The difficulty with this site is that it is chemically mixed. Helices on the target present small aliphatic patches, but acidic, basic and hydroxyl side chains sit right beside them, and a loop leaves some backbone exposed. A binder has to fill the greasy spots and still give the polar groups partners. The target is a PIN domain-containing protein from Lactobacillaceae, and the binder is an 80-residue minibinder.

Everything below, poses and binding effects alike, comes from computation; none of it has been measured at the bench.

Target sequence: MAINIDLHTVPLNGDEHLLVDTNIWQYIFGIQASQNDHGYSDLLGQLVTREIPLFINAQIISEYINLTTRLAFKSYKRANHVSRHFSYKRCYRPTPDFNTNYDLAIESVKSEILPLVEFTMANNKKVFESINEYTMYDFNDEIIINDAITNRLGILTHDKDYLDYPGEIKIYHL

Starting binder, the first parent sequence: RRRDDDDDDDDDDFDALDLEAFREVSSFLSAFRNTDDEEGAMLILFDLFSFVFDYYGREGVDHLFNIVFIILVKKERKKR

Computed backbone of the complex, before any changes:
């Protein structure tokens, strides 16, 4: 079963190696109206200070960029009172607003995230082949879990759905 | 509502981007990262923290402080 590590009550021991999920990066570097980061920016400061190894993969980078532009789309729809038929792909993507937010997301990855992490050494074919049965509702979560297992990493995430994974994996969260 | 193209589950917990603040803070941080002059860097930080305090208040300042702290720790490690 997944091992639930609630960092409010279980301190870091210093031996951790963490695959950091998309939602963590978004809480820290995605500038949102509420500014509620659930404490993850402070946690990242502690992880960096203690030199705990942090990891990322191409899927998480892609999800971060796509999430940023989708949140920008939500802001755009609210601000411009667009019709409910105003689609992301056909209507929003061609706008200058999309281009601006897309470039900002890429720059955030390059300048803020990549300097803090190493890439997993995953062979994507090996990771996919290690999946025997679907155990998660979202297949993206299945891939992230198997990348972490293959690289002997825990997962830092705010998505509690990872706690439903039947195999042994350490899930760190606030 | 789920008939929109934005049906991905990952954004359920996230508020929409604050586009004005996102652009301004990103610009200040880029300038800060690229400034080698200590006096210039301090002026950029002063303006950045003032903007964030006026715009978001104390919670925004606390969040920004953590980001700036991480940048500074990284800068110190490049000296090693």
């Amino acid at each position: 079963m997944a091992i639930n590590i609630d960092l409010h009550t279980v301190p870091l021991n210093g031996d951790e190696h963490l695959l950091v999920d998309t939602n963590i990066w978004q809480y820290i570097f995605g500038i949102q109206a509420s500014q509620n980061d659930h404490g993850y920016s402070d946690l990242l400061g502690q992880l960096v200070t203690r030199e705990i190894p942090l990891f990322i993969n191409a899927q998480i980078i892609s999800e971060y960029i796509n999430l940023t532009t989708r949140l920008a789309f939500k802001s755009y729809k609210r601000a411009n009172h667009v019709s409910r038929h105003f689609s992301y792909k056909r209507c929003y993507r061609p706008t200058p607003d999309f281009n601006t937010n897309y470039d900002l997301a890429i720059e955030s990855v390059k300048s803020e995230i990549l300097p803090l992490v190493e890439f997993t050494m995953a062979n994507n074919k090996k990771v996919f082949e290690s999946i025997n049965e679907y155990t998660m509702y979202d297949f993206n979560d299945e891939i992230i879990i198997n990348d972490a297992i293959t690289n002997r990493l825990g997962i830092l995430t705010h998505d509690k759905d990872y706690l439903d994974y039947p195999g042994e994996i350490k899930i760190y969260h606030l | 509502r789920r008939r929109d193209d934005d049906d991905d589950d990952d954004d359920d917990d996230f508020d929409a981007l604050d586009l004005e603040a996102f652009r301004e803070v990103s610009s200040f941080l880029s300038a800060f990262r690229n400034t080698d002059d200590e006096e210039g860097a301090m002026l950029i930080l002063f303006d950045l923290f003032s903007f964030v305090f006026d715009y978001y208040g104390r919670e925004g300042v606390d969040h920004l402080f953590n980001i700036v702290f991480i940048i500074l720790v990284k800068k110190e490690r490049k000296k090693r």

### Variant 1: position 26

The swap is serine 26 to lysine, on the binder's first helix. In the parent sequence, Ser26 only grazes the target's Leu104.

The serine 26 to lysine substitution is predicted to enhance affinity for the target, so it is carried forward. Lys26 now forms a salt bridge with the target's Glu112, and its side chain hydrogen-bonds to the backbone of Phe29. The likely reason is charge: a long, positive side chain can pair with an acid that serine leaves alone.

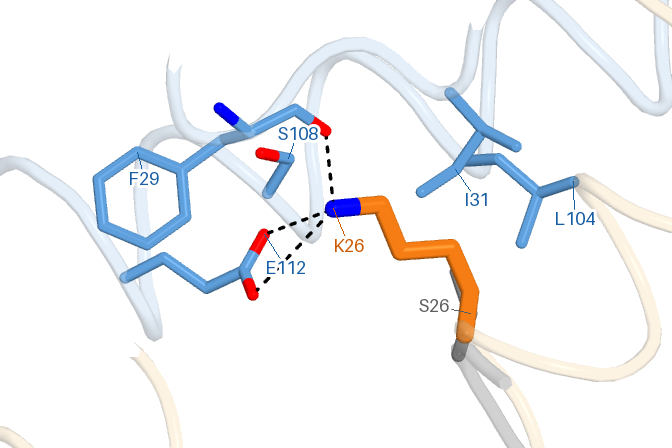
Close-up of serine 26 to lysine, with the old side chain in gray, the new one in orange and target residues including Phe29, Leu104 and Glu112 in blue. Each close-up shows one of several predicted models, with close polar atoms joined by dashes; the description keeps to bonds found in a majority of the models.

### Variant 2: positions 14, 19 and 70

Three swaps arrive together: phenylalanine 14 to valine, leucine 19 to glutamine and isoleucine 70 to tyrosine. Phe14, in the loop before helix 1, lies against the target's Tyr27, Gln32, Leu67 and Leu71, among others. Leu19 covers Ala72 and Ser75, and Ile70, on helix 3, sits on Leu44, Gly45 and Leu116.

Flag on this trio: possible affinity loss, and a large one by prediction. The parent sequence stays. The model doesn't settle on a reliable pose, so there are no new contacts to read, and the blame can't be divided among the three.

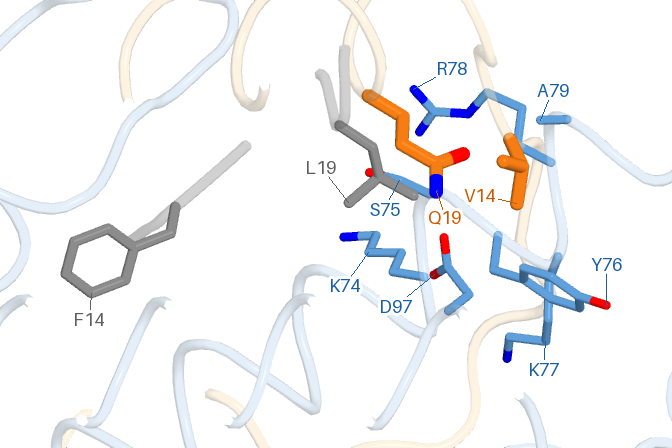
Close-up of phenylalanine 14 to valine and leucine 19 to glutamine, laid onto the earlier design's pose, near the target's Lys74, Ser75 and Arg78.

### Variant 3: positions 10, 14 and 15

The swaps are aspartate 10 to serine, phenylalanine 14 to isoleucine and aspartate 15 to threonine, all in the loop before helix 1. Asp10 has no steady contact, Phe14 has the broad packing described above, and Asp15 hydrogen-bonds to the target's Ser34.

Honestly, the triple mutant looks like an improvement, as predicted, and all three swaps are kept. The pose shifts. Ile14 now nestles against the target's Ile31, Gln32, Ala33 and Leu71, and its backbone hydrogen-bonds to Ser75. Ser10 and Thr15 make only glancing contact, while Leu17 loses its hold on Leu71 and Ala72. A compact aliphatic residue may suit this patch, but the three swaps aren't separated.

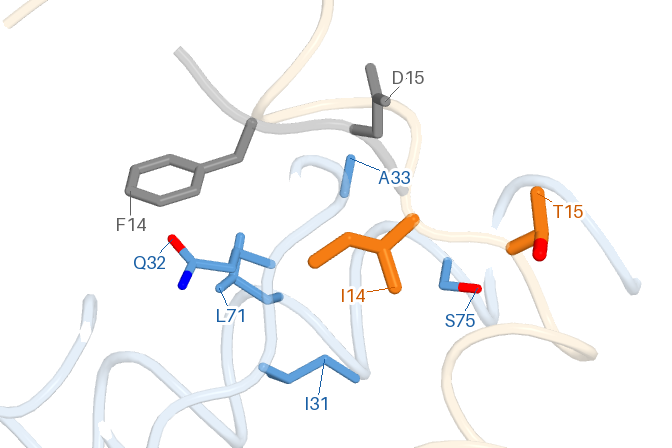
Close-up of phenylalanine 14 to isoleucine and aspartate 15 to threonine, with the old binder laid onto the new pose, near the target's Ile31, Gln32, Leu71 and Ser75.

### Variant 4: positions 33 and 67

Here arginine 33 goes to methionine and isoleucine 67 to phenylalanine. Arg33, on helix 1, forms a salt bridge with the target's Glu112 and hydrogen-bonds to the backbone of Ser111. Ile67, on helix 3, rests on Phe29.

The predicted affinity of this double variant, set against the running best, comes out far behind, and neither swap is kept. No trustworthy pose emerges. Methionine can't pair with Glu112, which may matter, but the bulkier residue at 67 could be equally responsible.

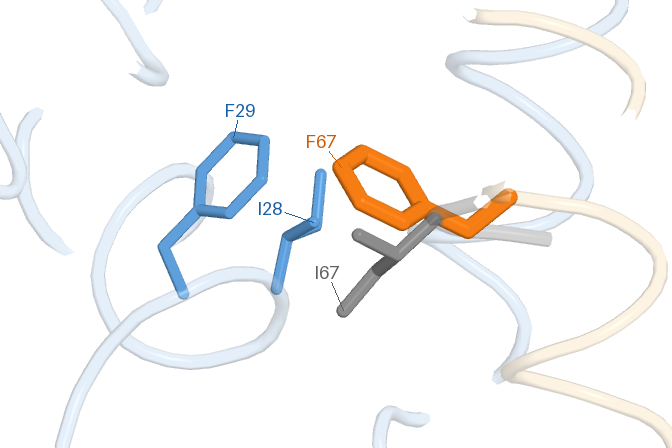
Close-up of isoleucine 67 to phenylalanine, laid onto the earlier design's pose, near the target's Ile28 and Phe29.

### Variant 5: position 70

A single swap, isoleucine 70 to alanine. Ile70 still covers the target's Leu44, Gly45 and Leu116.

With alanine 70 in place, the target is predicted to be engaged much worse than by the running best, so Ile70 stays. Ala70 touches only Leu44. The pose also shifts, and Arg33 loses its salt bridge with Glu112. Alanine is probably too small to fill this greasy patch.

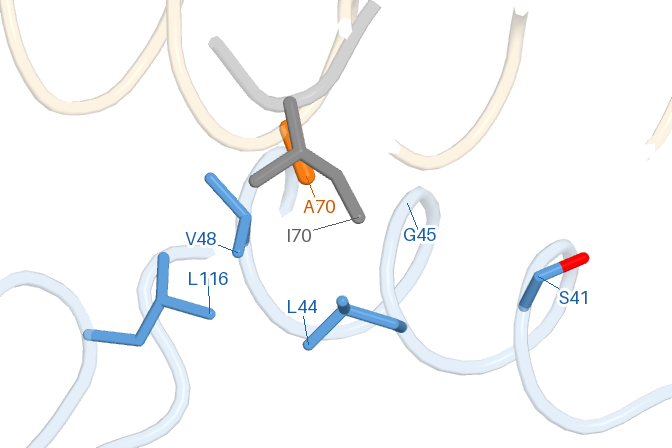
Close-up of isoleucine 70 to alanine, near the target's Leu44, Gly45 and Leu116.

### Variant 6: positions 11 and 29

The pair is aspartate 11 to histidine, in the loop, and leucine 29 to phenylalanine, on helix 1. Asp11 brushes the target's Leu71, and Leu29 brushes Glu112.

The paired substitution is predicted to reduce affinity for the target, and the parent sequence stands. His11 does gain packing on Leu71 and a backbone hydrogen bond to Lys74, and Phe29 changes little. But the pose shifts, and Ile14 gives up Ile31, Ala33 and its backbone hydrogen bond to Ser75. That disturbance may outweigh the gain.

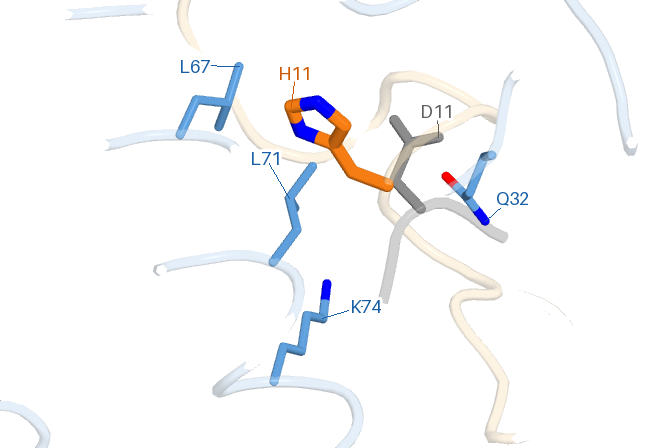
Close-up of aspartate 11 to histidine, near the target's Gln32, Leu67, Leu71 and Lys74.

### Variant 7: positions 13, 26 and 67

Aspartate 13 goes to serine, lysine 26 to threonine and isoleucine 67 to phenylalanine. Asp13 sits close to the target's Ala33 and Arg78 without real packing. Lys26 holds Glu112 and the Phe29 backbone, and Ile67 rests on Phe29.

Flag on this trio: possible affinity loss, again predicted to be large; nothing is carried forward. There is no dependable pose. Threonine has no charge to offer Glu112, which fits the loss, though the other two swaps may share in it.

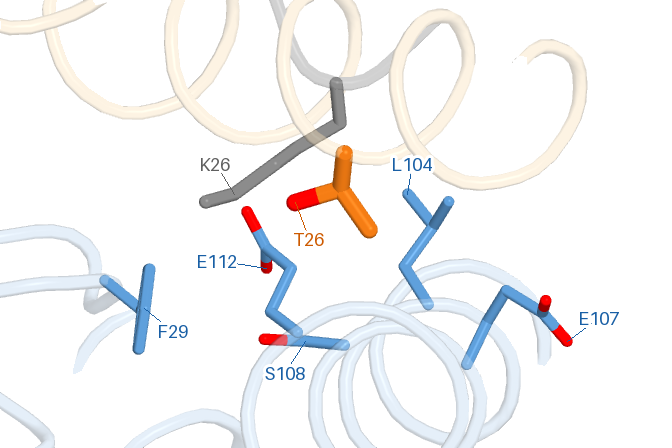
Close-up of lysine 26 to threonine, near the target's Phe29, Leu104 and Glu112.

### Variant 8: positions 12 and 56

The swaps are aspartate 12 to asparagine and tyrosine 56 to glutamine. Asp12, in the loop, forms a salt bridge with the target's Lys74, and its backbone hydrogen-bonds to Arg78. Tyr56, on helix 2, packs on Gln35.

Honestly, this double mutant looks like a step backward in the predictions, so both residues revert. Asn12 holds nothing steadily, while Gln56 moves to Ser34, packing there and hydrogen-bonding to its backbone. Losing the negative charge opposite Lys74 is a plausible cause, though not an isolated one.

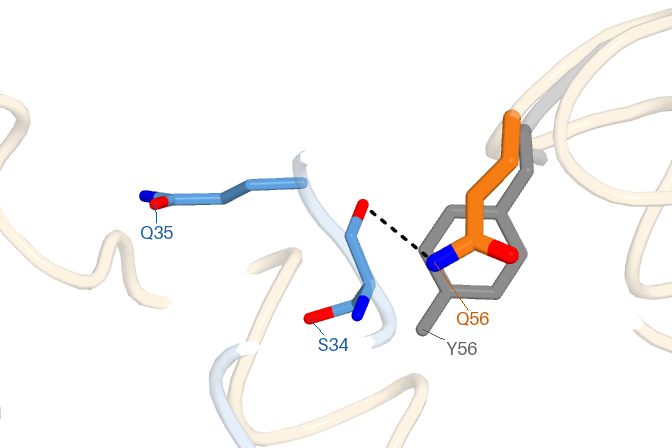
Close-up of tyrosine 56 to glutamine, near the target's Ser34 and Gln35.

### Variant 9: position 33

One swap, arginine 33 to tyrosine. Arg33 has its salt bridge with the target's Glu112 and its hydrogen bond to the Ser111 backbone.

The predicted affinity of the tyrosine 33 variant, set against the running best, comes out far behind, and Arg33 is retained. Tyr33 still packs on Ser111 and Glu112 and even hydrogen-bonds to Glu112. What it lacks is positive charge, the likeliest reason for the drop.

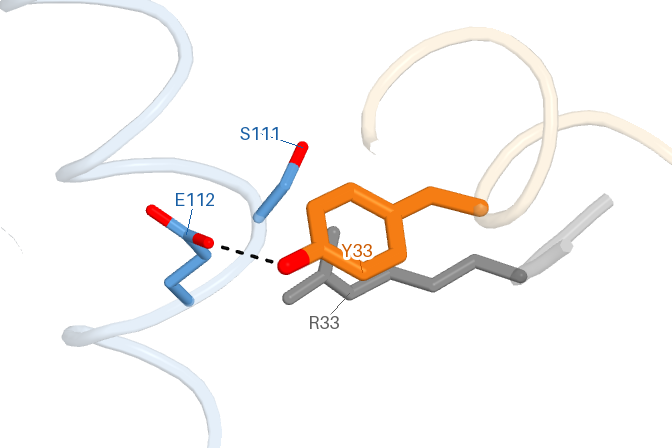
Close-up of arginine 33 to tyrosine, near the target's Ser111 and Glu112.

### Variant 10: positions 14 and 19

Isoleucine 14 goes to tyrosine and leucine 19 to isoleucine. Ile14 packs on the target's Ile31, Gln32, Ala33 and Leu71, with its backbone bonded to Ser75. Leu19 covers Ile31 and Ala72.

With both swaps in place, the target is predicted to be engaged worse than by the running best, and neither is adopted. Tyr14 reaches only Gln32 and Gln35, whereas Ile19 keeps its neighbors and adds Ser75. The lost aliphatic contacts at 14 look like the weaker point, though the pair wasn't split.

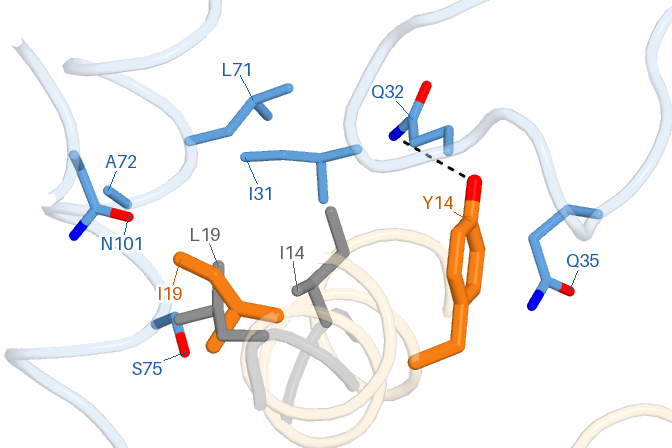
Close-up of isoleucine 14 to tyrosine and leucine 19 to isoleucine, near the target's Ile31, Gln32, Leu71 and Ala72.

### Variant 11: position 10

The swap is serine 10 to aspartate, which restores the starting residue. Ser10 just grazes the target's Ala33.

The serine 10 to aspartate substitution is predicted to be neutral with respect to affinity for the target, and Ser10 remains. Asp10 merely skims Gln32. With so little contact either way, a flat result makes sense.

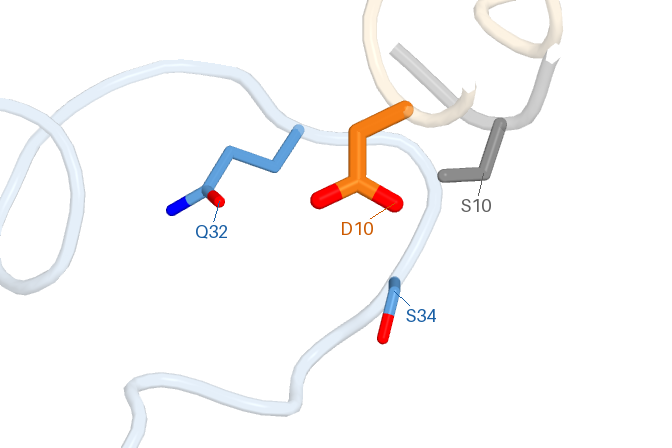
Close-up of serine 10 to aspartate, near the target's Gln32 and Ser34.

### Variant 12: positions 18 and 69

The pair is aspartate 18 to asparagine, on helix 1, and phenylalanine 69 to tyrosine, on helix 3. Asp18 has no steady contact, and Phe69 packs on the target's Gly45.

Flag on this pair: possible affinity loss, by prediction, so the parent sequence holds. Tyr69 keeps Gly45 and adds a hydrogen bond to Thr49; Asn18 still touches nothing steadily. The local contacts don't explain the drop. The pose does shift, though, and Ile14 loses Ile31, Ala33 and Ser75.

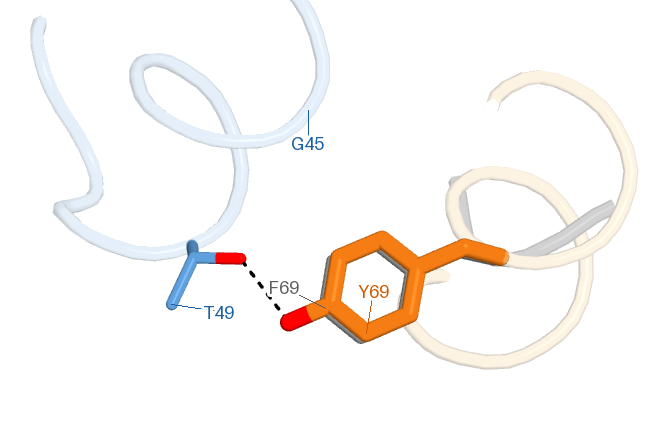
Close-up of phenylalanine 69 to tyrosine, near the target's Gly45 and Thr49.

### Variant 13: positions 2 and 66

Arginine 2 goes to proline, near the binder's start, and asparagine 66 to lysine, on helix 3. Arg2 touches nothing steadily. Asn66 packs on the target's Ser41 and Asp42 and hydrogen-bonds to Ser41.

Honestly, this double mutant looks like a step backward, as modelled, and is dropped. Lys66 gains a salt bridge with Asp42 but gives up its hydrogen bond to Ser41. Pro2 only skims Tyr137. A new salt bridge evidently doesn't guarantee a better prediction, and the contacts don't show why.

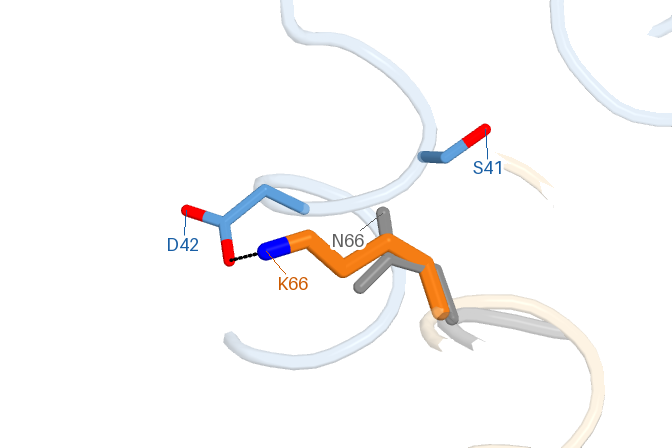
Close-up of asparagine 66 to lysine, near the target's Ser41 and Asp42.

### Variant 14: position 70

Isoleucine 70 to glutamate, alone. Ile70 is still on the target's Leu44, Gly45 and Leu116.

The predicted affinity of the glutamate 70 variant, set against the running best, comes out far behind, so Ile70 stays. The model finds no convincing pose. A negative charge facing an aliphatic patch is the probable trouble.

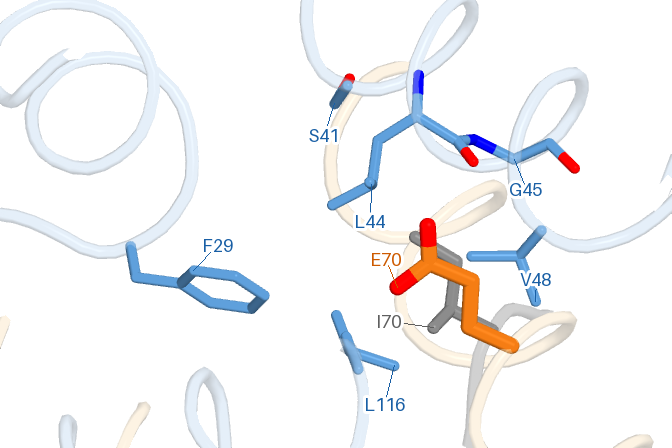
Close-up of isoleucine 70 to glutamate, laid onto the earlier design's pose, near the target's Leu44, Gly45, Val48 and Leu116.

### Variant 15: positions 12, 56 and 77

Aspartate 12 goes to methionine, tyrosine 56 to leucine and arginine 77 to lysine. Asp12 pairs with the target's Lys74, and Tyr56 packs on Gln35. Arg77, on helix 3, forms a salt bridge with Glu51 and hydrogen-bonds to the backbone of Val48 and Thr49.

With all three in place, the target is predicted to be engaged far worse than by the running best, and none is kept. Met12 turns to Leu71, Leu56 moves to Ser34, and Lys77 keeps Glu51 but loses the Thr49 bond. Lost polar pairing is a fair guess, with no way to apportion it.

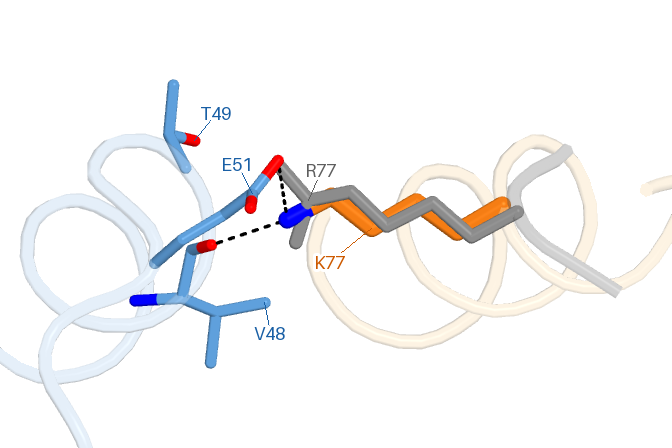
Close-up of arginine 77 to lysine, near the target's Val48, Thr49 and Glu51.

### Variant 16: positions 19 and 22

Leucine 19 goes to isoleucine, and phenylalanine 22 to histidine, both on helix 1. Leu19 packs on the target's Ile31 and Ala72; Phe22 lies on Gly30, Ile31 and Leu104.

The paired substitution is predicted to enhance affinity for the target, and both swaps join the parent sequence. His22 keeps Gly30 and Ile31, drops Leu104, and hydrogen-bonds through its side chain to the Gly30 backbone. Ile19 keeps only Ala72. The new polar contact may be what helps, but the pair isn't separated.

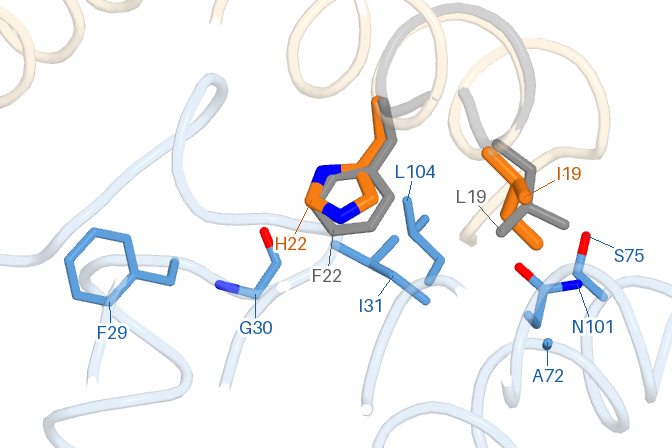
Close-up of phenylalanine 22 to histidine and leucine 19 to isoleucine, near the target's Gly30, Ile31, Ala72 and Leu104.

### Variant 17: positions 11 and 14

Aspartate 11 goes to tyrosine and isoleucine 14 to threonine. Asp11 grazes the target's Gln32. Ile14 packs on Ile31, Gln32 and Leu71, with backbone hydrogen bonds to Ser75 and Arg78.

Flag on this pair: possible affinity loss, by prediction, and the parent sequence is unchanged. Tyr11 packs on Gln26, Tyr27, Gln32 and Leu67, but Thr14 holds nothing steadily, and Asp12 loses its salt bridge with Lys74. The new aromatic contacts apparently don't make up for that.

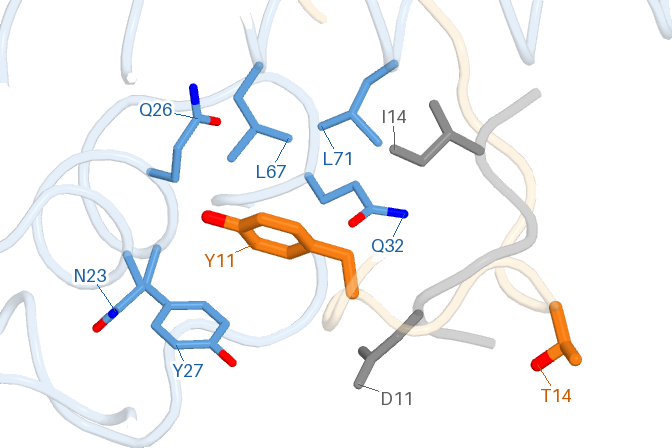
Close-up of aspartate 11 to tyrosine and isoleucine 14 to threonine, with the old binder laid onto the new pose, near the target's Tyr27, Gln32, Leu67 and Leu71.

### Where it ends up

The best design overall is the one from variant 16, predicted to bind far better than the start. It carries Ser10, Ile14, Thr15, Ile19, His22 and Lys26.

Final binder: RRRDDDDDDSDDDITALDIEAHREVKSFLSAFRNTDDEEGAMLILFDLFSFVFDYYGREGVDHLFNIVFIILVKKERKKR

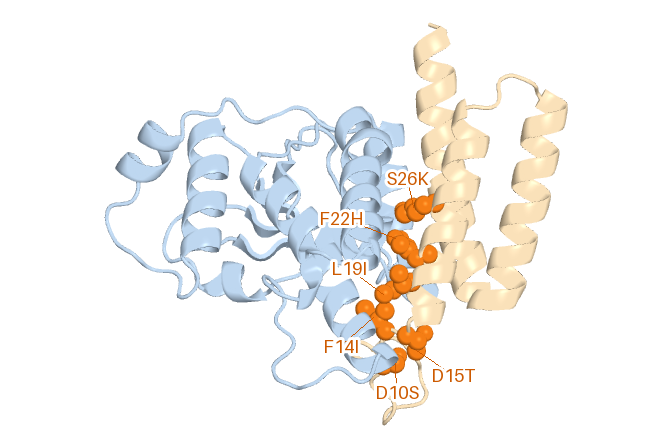
The whole final complex, with the target in pale blue, the binder in pale orange and the side chains that differ from the start as orange spheres.

### What this target wants from a binder

The predictions speak most clearly where a swap was tested alone. At 70, they favor isoleucine against the target's Leu44, Gly45 and Leu116: alanine and glutamate each cost a lot. At 33, they favor arginine facing Glu112, since tyrosine falls far behind even while touching the same acid. At 26, lysine, which also reaches Glu112, beats serine. Position 10 seems free to be serine or aspartate.

Other lessons carry more doubt, because the swaps came in groups. Position 14 seems to suit isoleucine; valine, tyrosine and threonine all appear in losing variants, each with company. Histidine at 22, beside the Gly30 backbone, arrived in a winning pair. Keeping Asp12 near Lys74, Tyr56 near Ser34 and Gln35, Ile67 on Phe29, and Arg77 on Glu51 looks prudent, since every variant that changes them is predicted to lose.

What to avoid, then, is shrinking or charging the aliphatic contact at 70, or removing the positive charge facing Glu112. Be wary, too, of swaps that add a local contact while Ile14 loses its footing: several losing variants share that pattern.